Interviewer: The target is an orphan protein from Gammaproteobacteria: MIHISQVAPLIDRQFKQLLPKEAVQFKTYKKDRGFLIYCIDPSRFEIVETGFSNTSSVGDMASIKKQAHKALKREFPRSNMVWVTYYKNVDSPSHIDDSNSHQGSLF

The starting design is a 93-residue minibinder: QNSENSRYKEVKVKVDGRNLSVAFYIDKEVGDFWVFIFDEENNLSGMEVYELSEEELSMSAEEAFDYLVDYFLKYILEGKVDEFYEEYKEEYQ

Co-folded model of the target and the binder:
């Protein structure tokens, strides 16, 4: 729900604001491609990518931010608007379900 | 948002009778400079990220940003906006 030109600045702010077990997810309008950034602790983050790349990586802030910039360019090439979803109390980012599963407590 | 390592700017330009919006963003921590071009209907028509050179990394974020914004605005105002659009098309053909 934000303009594509605001996504990179938002990503950079999120690395400073996310608390452990919090995540932010960015998806295309069709919700078929995107990536999620998850805070493990202030020095470690996980990125989960879906689309042209389907990977999960853990690293420090600088390395995961660079990977997020690459994912933004790769996954959003024709996106005017981006869906942004925030998650709290996430135990495992690999189980975030975009279909709004009735099993919301599995995370 | 402006900080020690980042700068953001949007400008409106007129090129060949077209009103375009261009957004620029630098992240010196990562070493990336972003350019977004939007048409009159606010649809994305060009998007690029460039890695900062060693010279640009040695500048402050403000200096590198101002230099790169000026460089790319000259490029766009000279009617080269279609090169961004053609690169964009090739990625999704």
């Amino acid at each position: 729900m934000i303009h594509i030109s605001q996504v990179a600045p938002l990503i950079d702010r999120q690395f400073k604001q996310l608390l452990p077990k919090e995540a932010v997810q960015f998806k295309t309008y069709k919700k078929d491609r995107g990536f999620l950034i998850y805070c493990i602790d202030p020095s470690r983050f996980e990125i989960v990518e879906t689309g042209f790349s389907n990977t999960s990586s853990v690293g420090d802030m600088a390395s995961i931010k660079k990977q997020a910039h690459k994912a933004l360019k790769r996954e959003f090439p024709r996106s005017n608007m981006v869906w942004v979803t925030y998650y709290k109390n996430v135990d495992s980012p690999s189980h975030i379900d975009d279909s709004n599963s009735h099993q919301g407590s599995l995370f | 948002q402006n900080s020690e390592n980042s700068r953001y700017k949007e400008v409106k330009v007129k090129v060949d009778g077209r009103n375009l919006s261009v957004a620029f963003y630098i992240d010196k921590e990562v070493g990336d400079f972003w350019v977004f071009i939007f048409d009159e209907e606010n649809n994305l028509s060009g998007m690029e990220v460039y890695e900062l050179s060693e010279e640009e990394l040695s500048m402050s974020a403000e200096e590198a940003f101002d230099y790169l914004v000026d460089y790319f605005l000259k490029y766009i105002l000279e009617g080269k906006v279609d090169e961004f659009y053609e690169e964009y098309k090739e990625e999704y053909q």

Where do they meet?

Designer: The binder lays its sheet across helical target residues, including I4, S5, A8, P9, K65, K66, H69 and K73, and reaches the loop around R78 and N80. Nothing here is measured; structures and binding effects are all computed.

Interviewer: How does binding shift, if at all, with the binder mutation E51V?

Designer: It isn't predicted to shift. Valine gives up the fourth strand's salt bridge to target K66, which suggests that bridge is dispensable. The parent, meaning the best design so far, changes only for an improvement, so it stays.

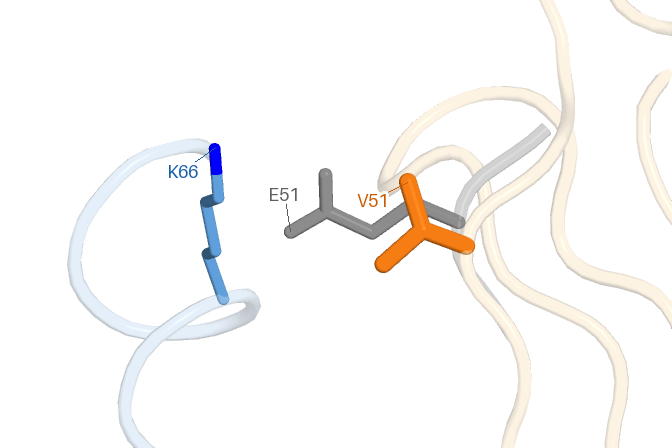
E51V beside target K66, with the old side chain gray, the new one orange and target residues blue. Dashes in these pictures mark polar contacts in a single prediction; some don't hold up in repeat predictions, and the text doesn't count them.

Interviewer: Does Y25I damage the interface?

Designer: Yes, predicted binding suffers. The second-strand tyrosine rests against target A8 and P9, and with isoleucine no reliable complex emerges. The shorter branched chain probably cannot replace the ring.

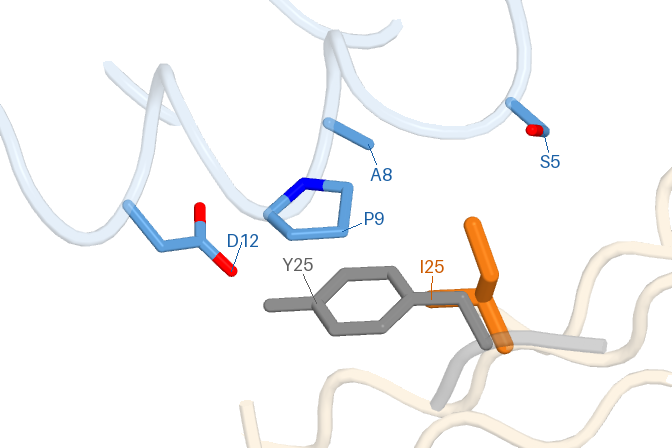
Y25I laid onto the parent's pose, with target S5, A8, P9 and D12.

Interviewer: D32P: good idea or bad idea for binding?

Designer: Bad idea; modelled binding drops. The third-strand aspartate pairs with target K66 and hydrogen-bonds to H69. Proline can do neither and may distort the strand, though its placement is too uncertain to tell.

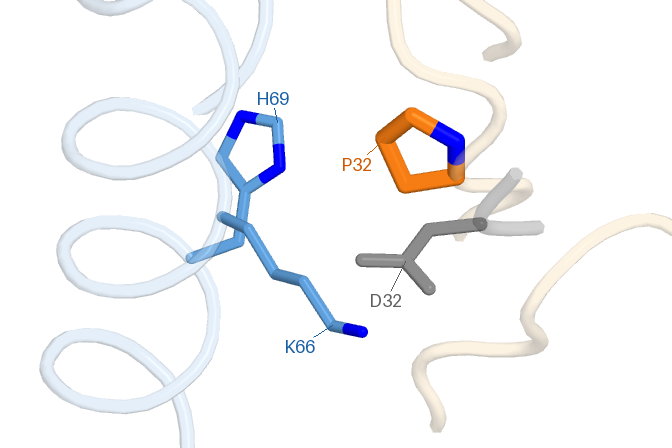
D32P with target K66 and H69.

Interviewer: Which way does binding move with N42E?

Designer: Neither way, by prediction, so the parent stays. This loop asparagine only grazes target H3 and N80, and glutamate grazes N80 alone. Salt bridges to target K66 disappear elsewhere, again at no apparent cost.

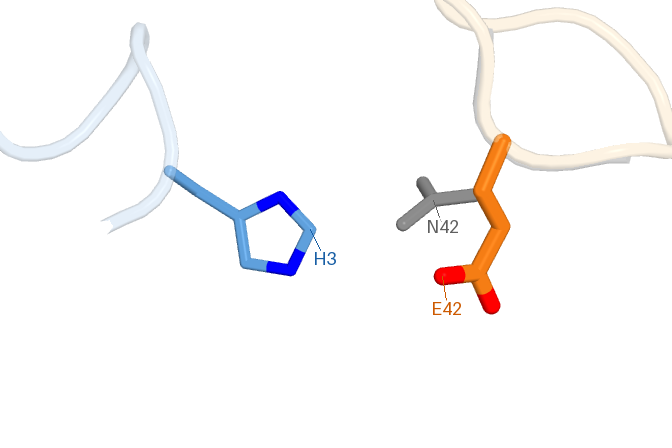
N42E with target H3.

Interviewer: Is F36W harmful to the interface?

Designer: No, it is expected to benefit binding and enters the parent. Both rings sit on target I4 and S5 from the third strand, and the larger one may cover them better. Elsewhere, binder S45 gains a hydrogen bond to target N80, while some packing and binder D32's salt bridge go.

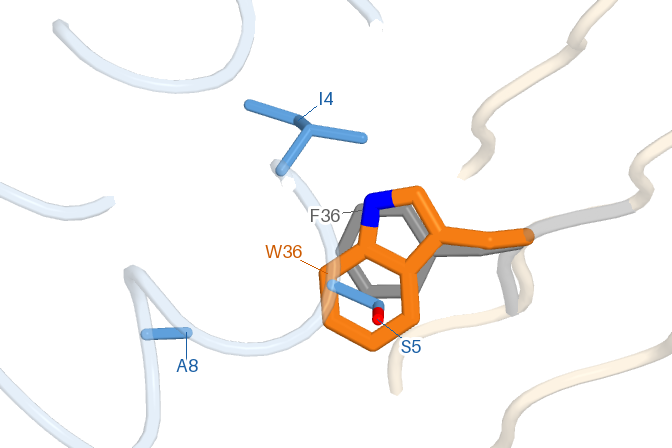
F36W with target I4, S5 and A8.

Interviewer: Is Y25N a good move or a bad one?

Designer: A bad one; predicted affinity falls. Asparagine keeps the contact with target P9 but loses A8, suggesting that the ring's breadth matters.

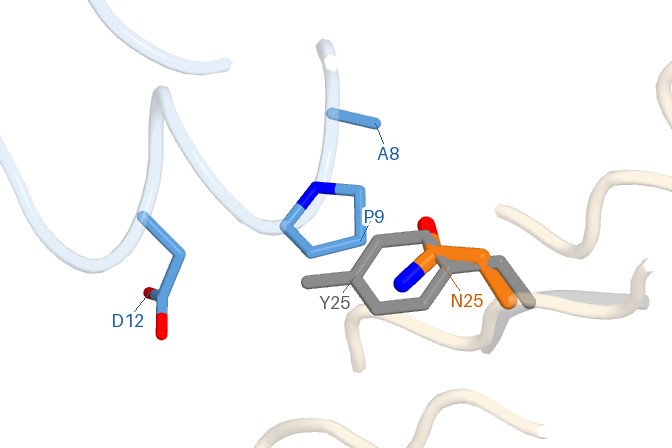
Y25N with target A8, P9 and D12.

Interviewer: How does binding respond to Y25V?

Designer: It shifts sharply downward in the prediction, leaving no trustworthy arrangement to inspect. Like isoleucine and asparagine, valine is probably too small to span target A8 and P9 as tyrosine does.

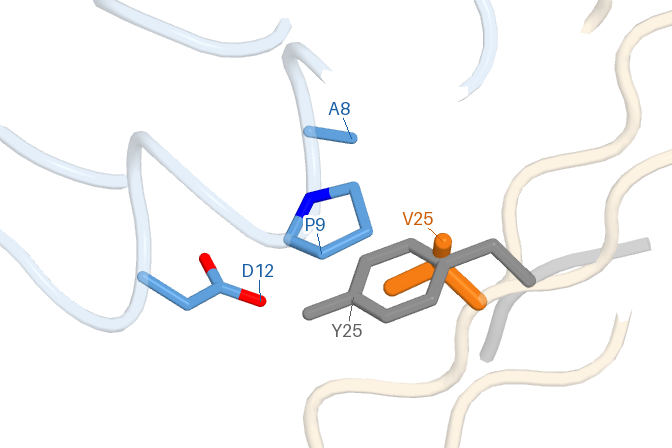
Y25V with target A8, P9 and D12.

Interviewer: Would V30Y hurt the interface?

Designer: Yes, computed binding suffers badly. This loop valine nestles against target K65, K66 and H69. With tyrosine the binder finds no convincing position, perhaps because the ring is too bulky there.

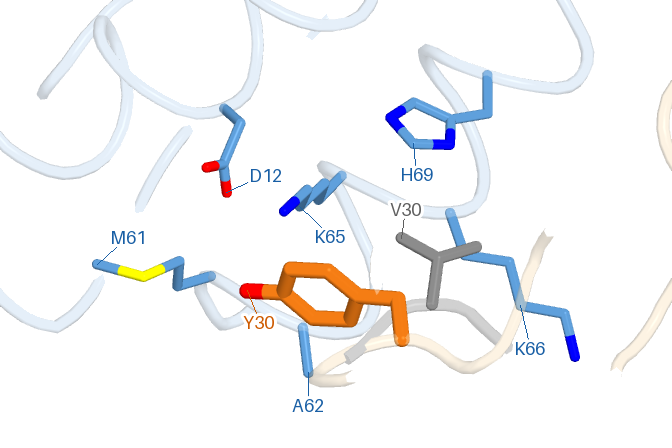
V30Y with target D12, M61, A62, K65, K66 and H69.

Interviewer: And E51D, good or bad?

Designer: Good; predicted affinity rises, and the mutation is carried forward. Neither the current parent's glutamate nor the aspartate holds a lasting contact with the target, so the contacts don't explain the gain.

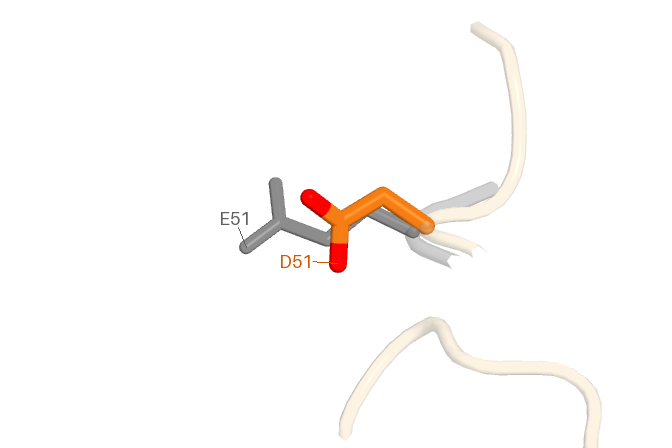
E51D, with no target residue near enough to draw.

Interviewer: Does binding shift with D32E?

Designer: It is modelled to shift downward. Glutamate keeps the hydrogen bond to target H69, adds packing and forms a salt bridge with K66. However, binder V30 loses target H69, and binder W34 loses target K73. The longer chain may cost its neighbours more than it contributes.

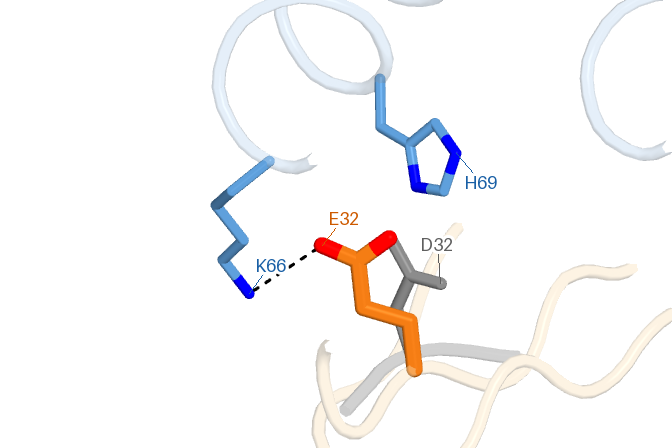
D32E with target K66 and H69.

Interviewer: Does S45N weaken the interface?

Designer: No, binding is expected to hold, and the parent keeps serine. Asparagine preserves this fourth-strand hydrogen bond to target N80, leans on R78 and bonds to its backbone, yet those additions bring no clear benefit.

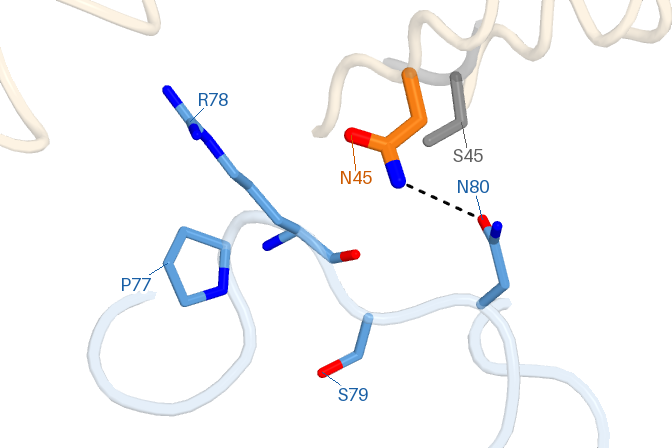
S45N with target P77, R78, S79 and N80.

Interviewer: S45E: good idea or bad?

Designer: Bad idea; predicted binding drops. Glutamate loses the hydrogen bond and merely brushes target R78 and N80, while binder W36 and F38 lose some packing. A nearby arginine doesn't guarantee a salt bridge.

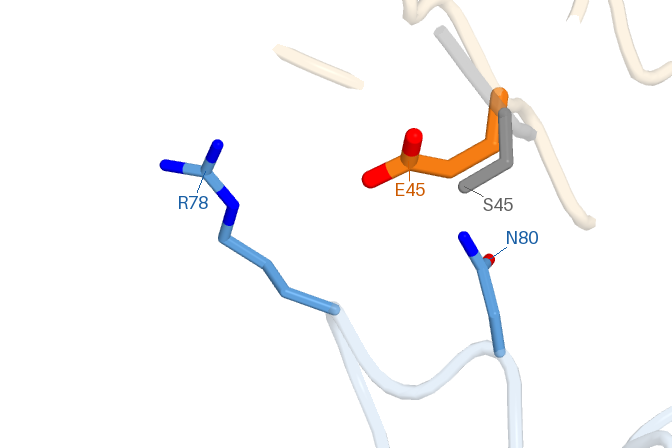
S45E with target R78 and N80.

Interviewer: What does S21K do to binding?

Designer: It shifts predicted binding upward and joins the parent. The second-strand serine has no stable target contact, and lysine only skims target H3. Elsewhere, binder N43 gains a backbone hydrogen bond with target N80, and binder S45 switches from N80 to the backbone of target R78 and S79. Binder M47 and E48 lose polar links to target K73. The benefit may therefore be indirect, through a better seat on the loop.

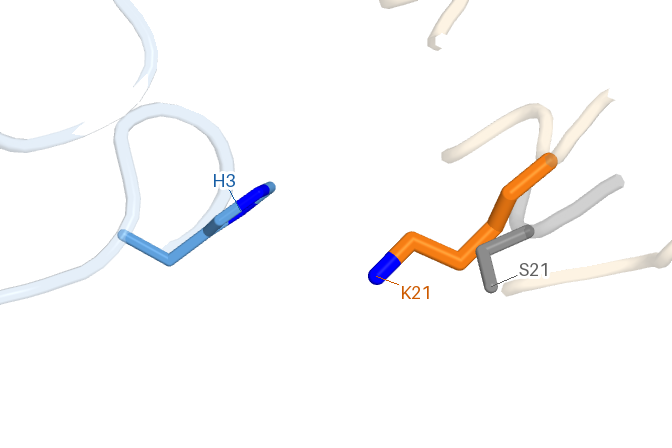
S21K with target H3.

Interviewer: Does the interface suffer with W36L?

Designer: Yes, severely, according to the prediction. In this parent, tryptophan covers target I4, S5 and A8, whereas leucine yields no dependable complex. Given the phenylalanine result too, a broad aromatic face seems to matter beyond hydrophobicity alone.

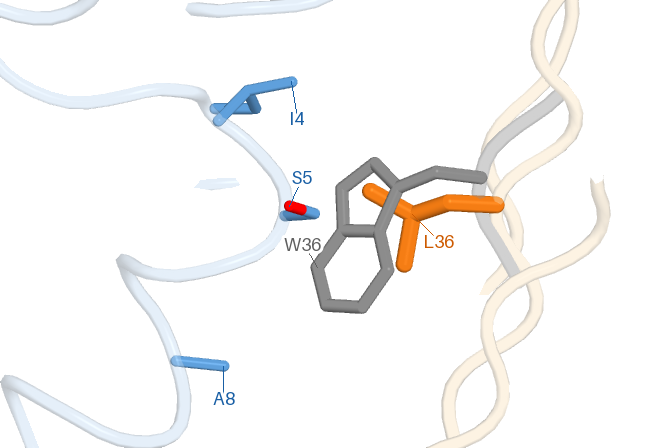
W36L with target I4, S5 and A8.

Interviewer: Is Q1T good or bad for binding?

Designer: Neither, really; computed binding holds steady and the parent stands. The terminal glutamine lightly brushes target Q6, P9 and R13, and threonine the latter two, so little seems at stake.

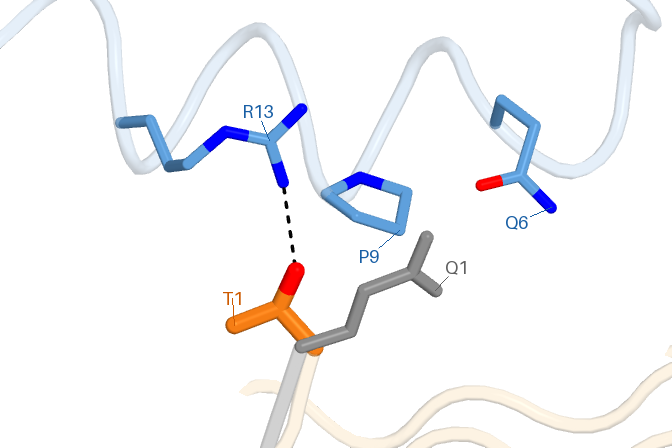
Q1T with target Q6, P9 and R13.

Interviewer: How does binding change, if at all, with E87Q?

Designer: No real change is predicted, so it isn't kept. Both side chains, on the binder's second helix, scarcely reach target R78, and the charge appears unimportant.

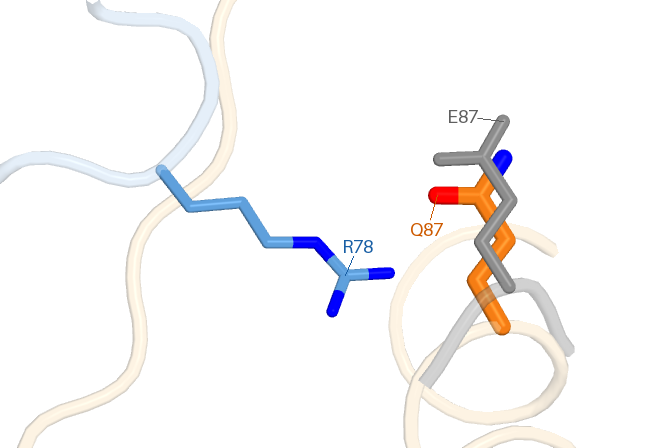
E87Q with target R78.

Interviewer: Would F38Q damage the interface?

Designer: Yes, modelled binding falls steeply. The third-strand phenylalanine lies against target H3, I4 and S5, while glutamine just grazes H3. Binder Y8 and W36 also lose packing, so the ring may steady the whole patch. A restored bridge from binder E48 to target K73 doesn't compensate.

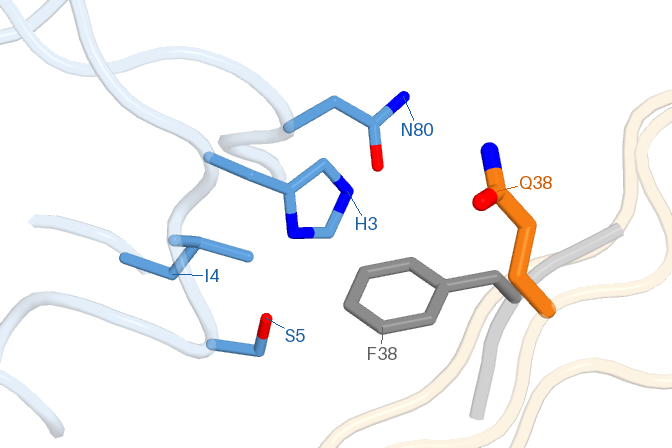
F38Q with target H3, I4, S5 and N80.

Interviewer: D27S: good idea or bad idea?

Designer: Good idea; predicted affinity rises, and it is kept. The second-strand aspartate pairs with target K65 and touches H69, but also sits near the negatively charged target D12. Serine trades those contacts for a hydrogen bond to D12. Relieving the repulsion plausibly outweighs the lost salt bridge.

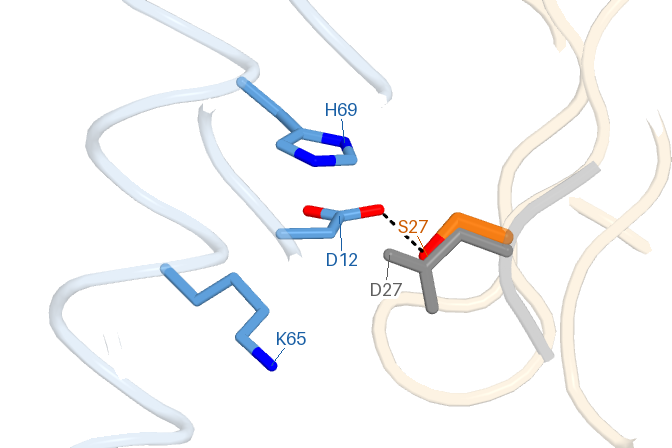
D27S with target D12, K65 and H69.

Interviewer: Which design comes out best?

Designer: The one carrying F36W, E51D, S21K and D27S. It is predicted to bind far better than the start, with a confidently modelled interface: QNSENSRYKEVKVKVDGRNLKVAFYISKEVGDFWVWIFDEENNLSGMEVYDLSEEELSMSAEEAFDYLVDYFLKYILEGKVDEFYEEYKEEYQ

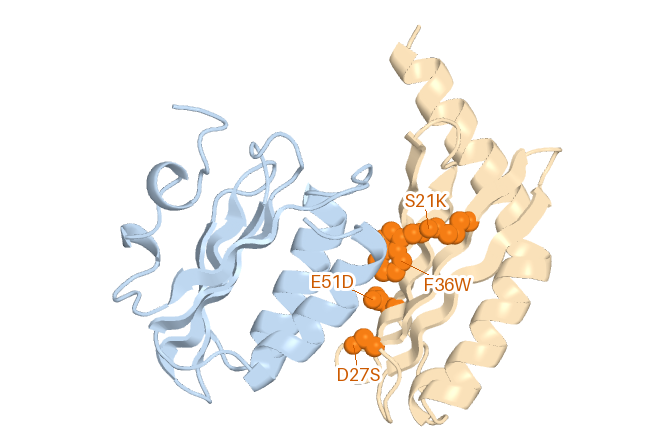
The final complex, with the target pale blue, the binder pale orange and the side chains changed by S21K, D27S, F36W and E51D as orange spheres.

Interviewer: So what does this target want from a binder?

Designer: The predictions favor broad aromatic side chains over the target's stretch from H3 to P9: binder Y25, W36 and F38. Binder W34 reaches from target A8 to H69, L72 and K73, and binder Y8 bonds to target S5 and Q6, though no trial varies either.

Around that core, they favor compact binder residues: valine at 30, aspartate at 32 against target H69, neutral serine at 27 beside target D12, and serine or asparagine at 45 to bond with the target's loop. Binder K21 and D51 are favored too, for less clear reasons.

They disfavor replacing the rings with smaller side chains, a bulky ring at 30, proline or glutamate at 32, and negative charge at 27 or 45. Salt bridges to the target's lysines appear to matter less than keeping the packing intact.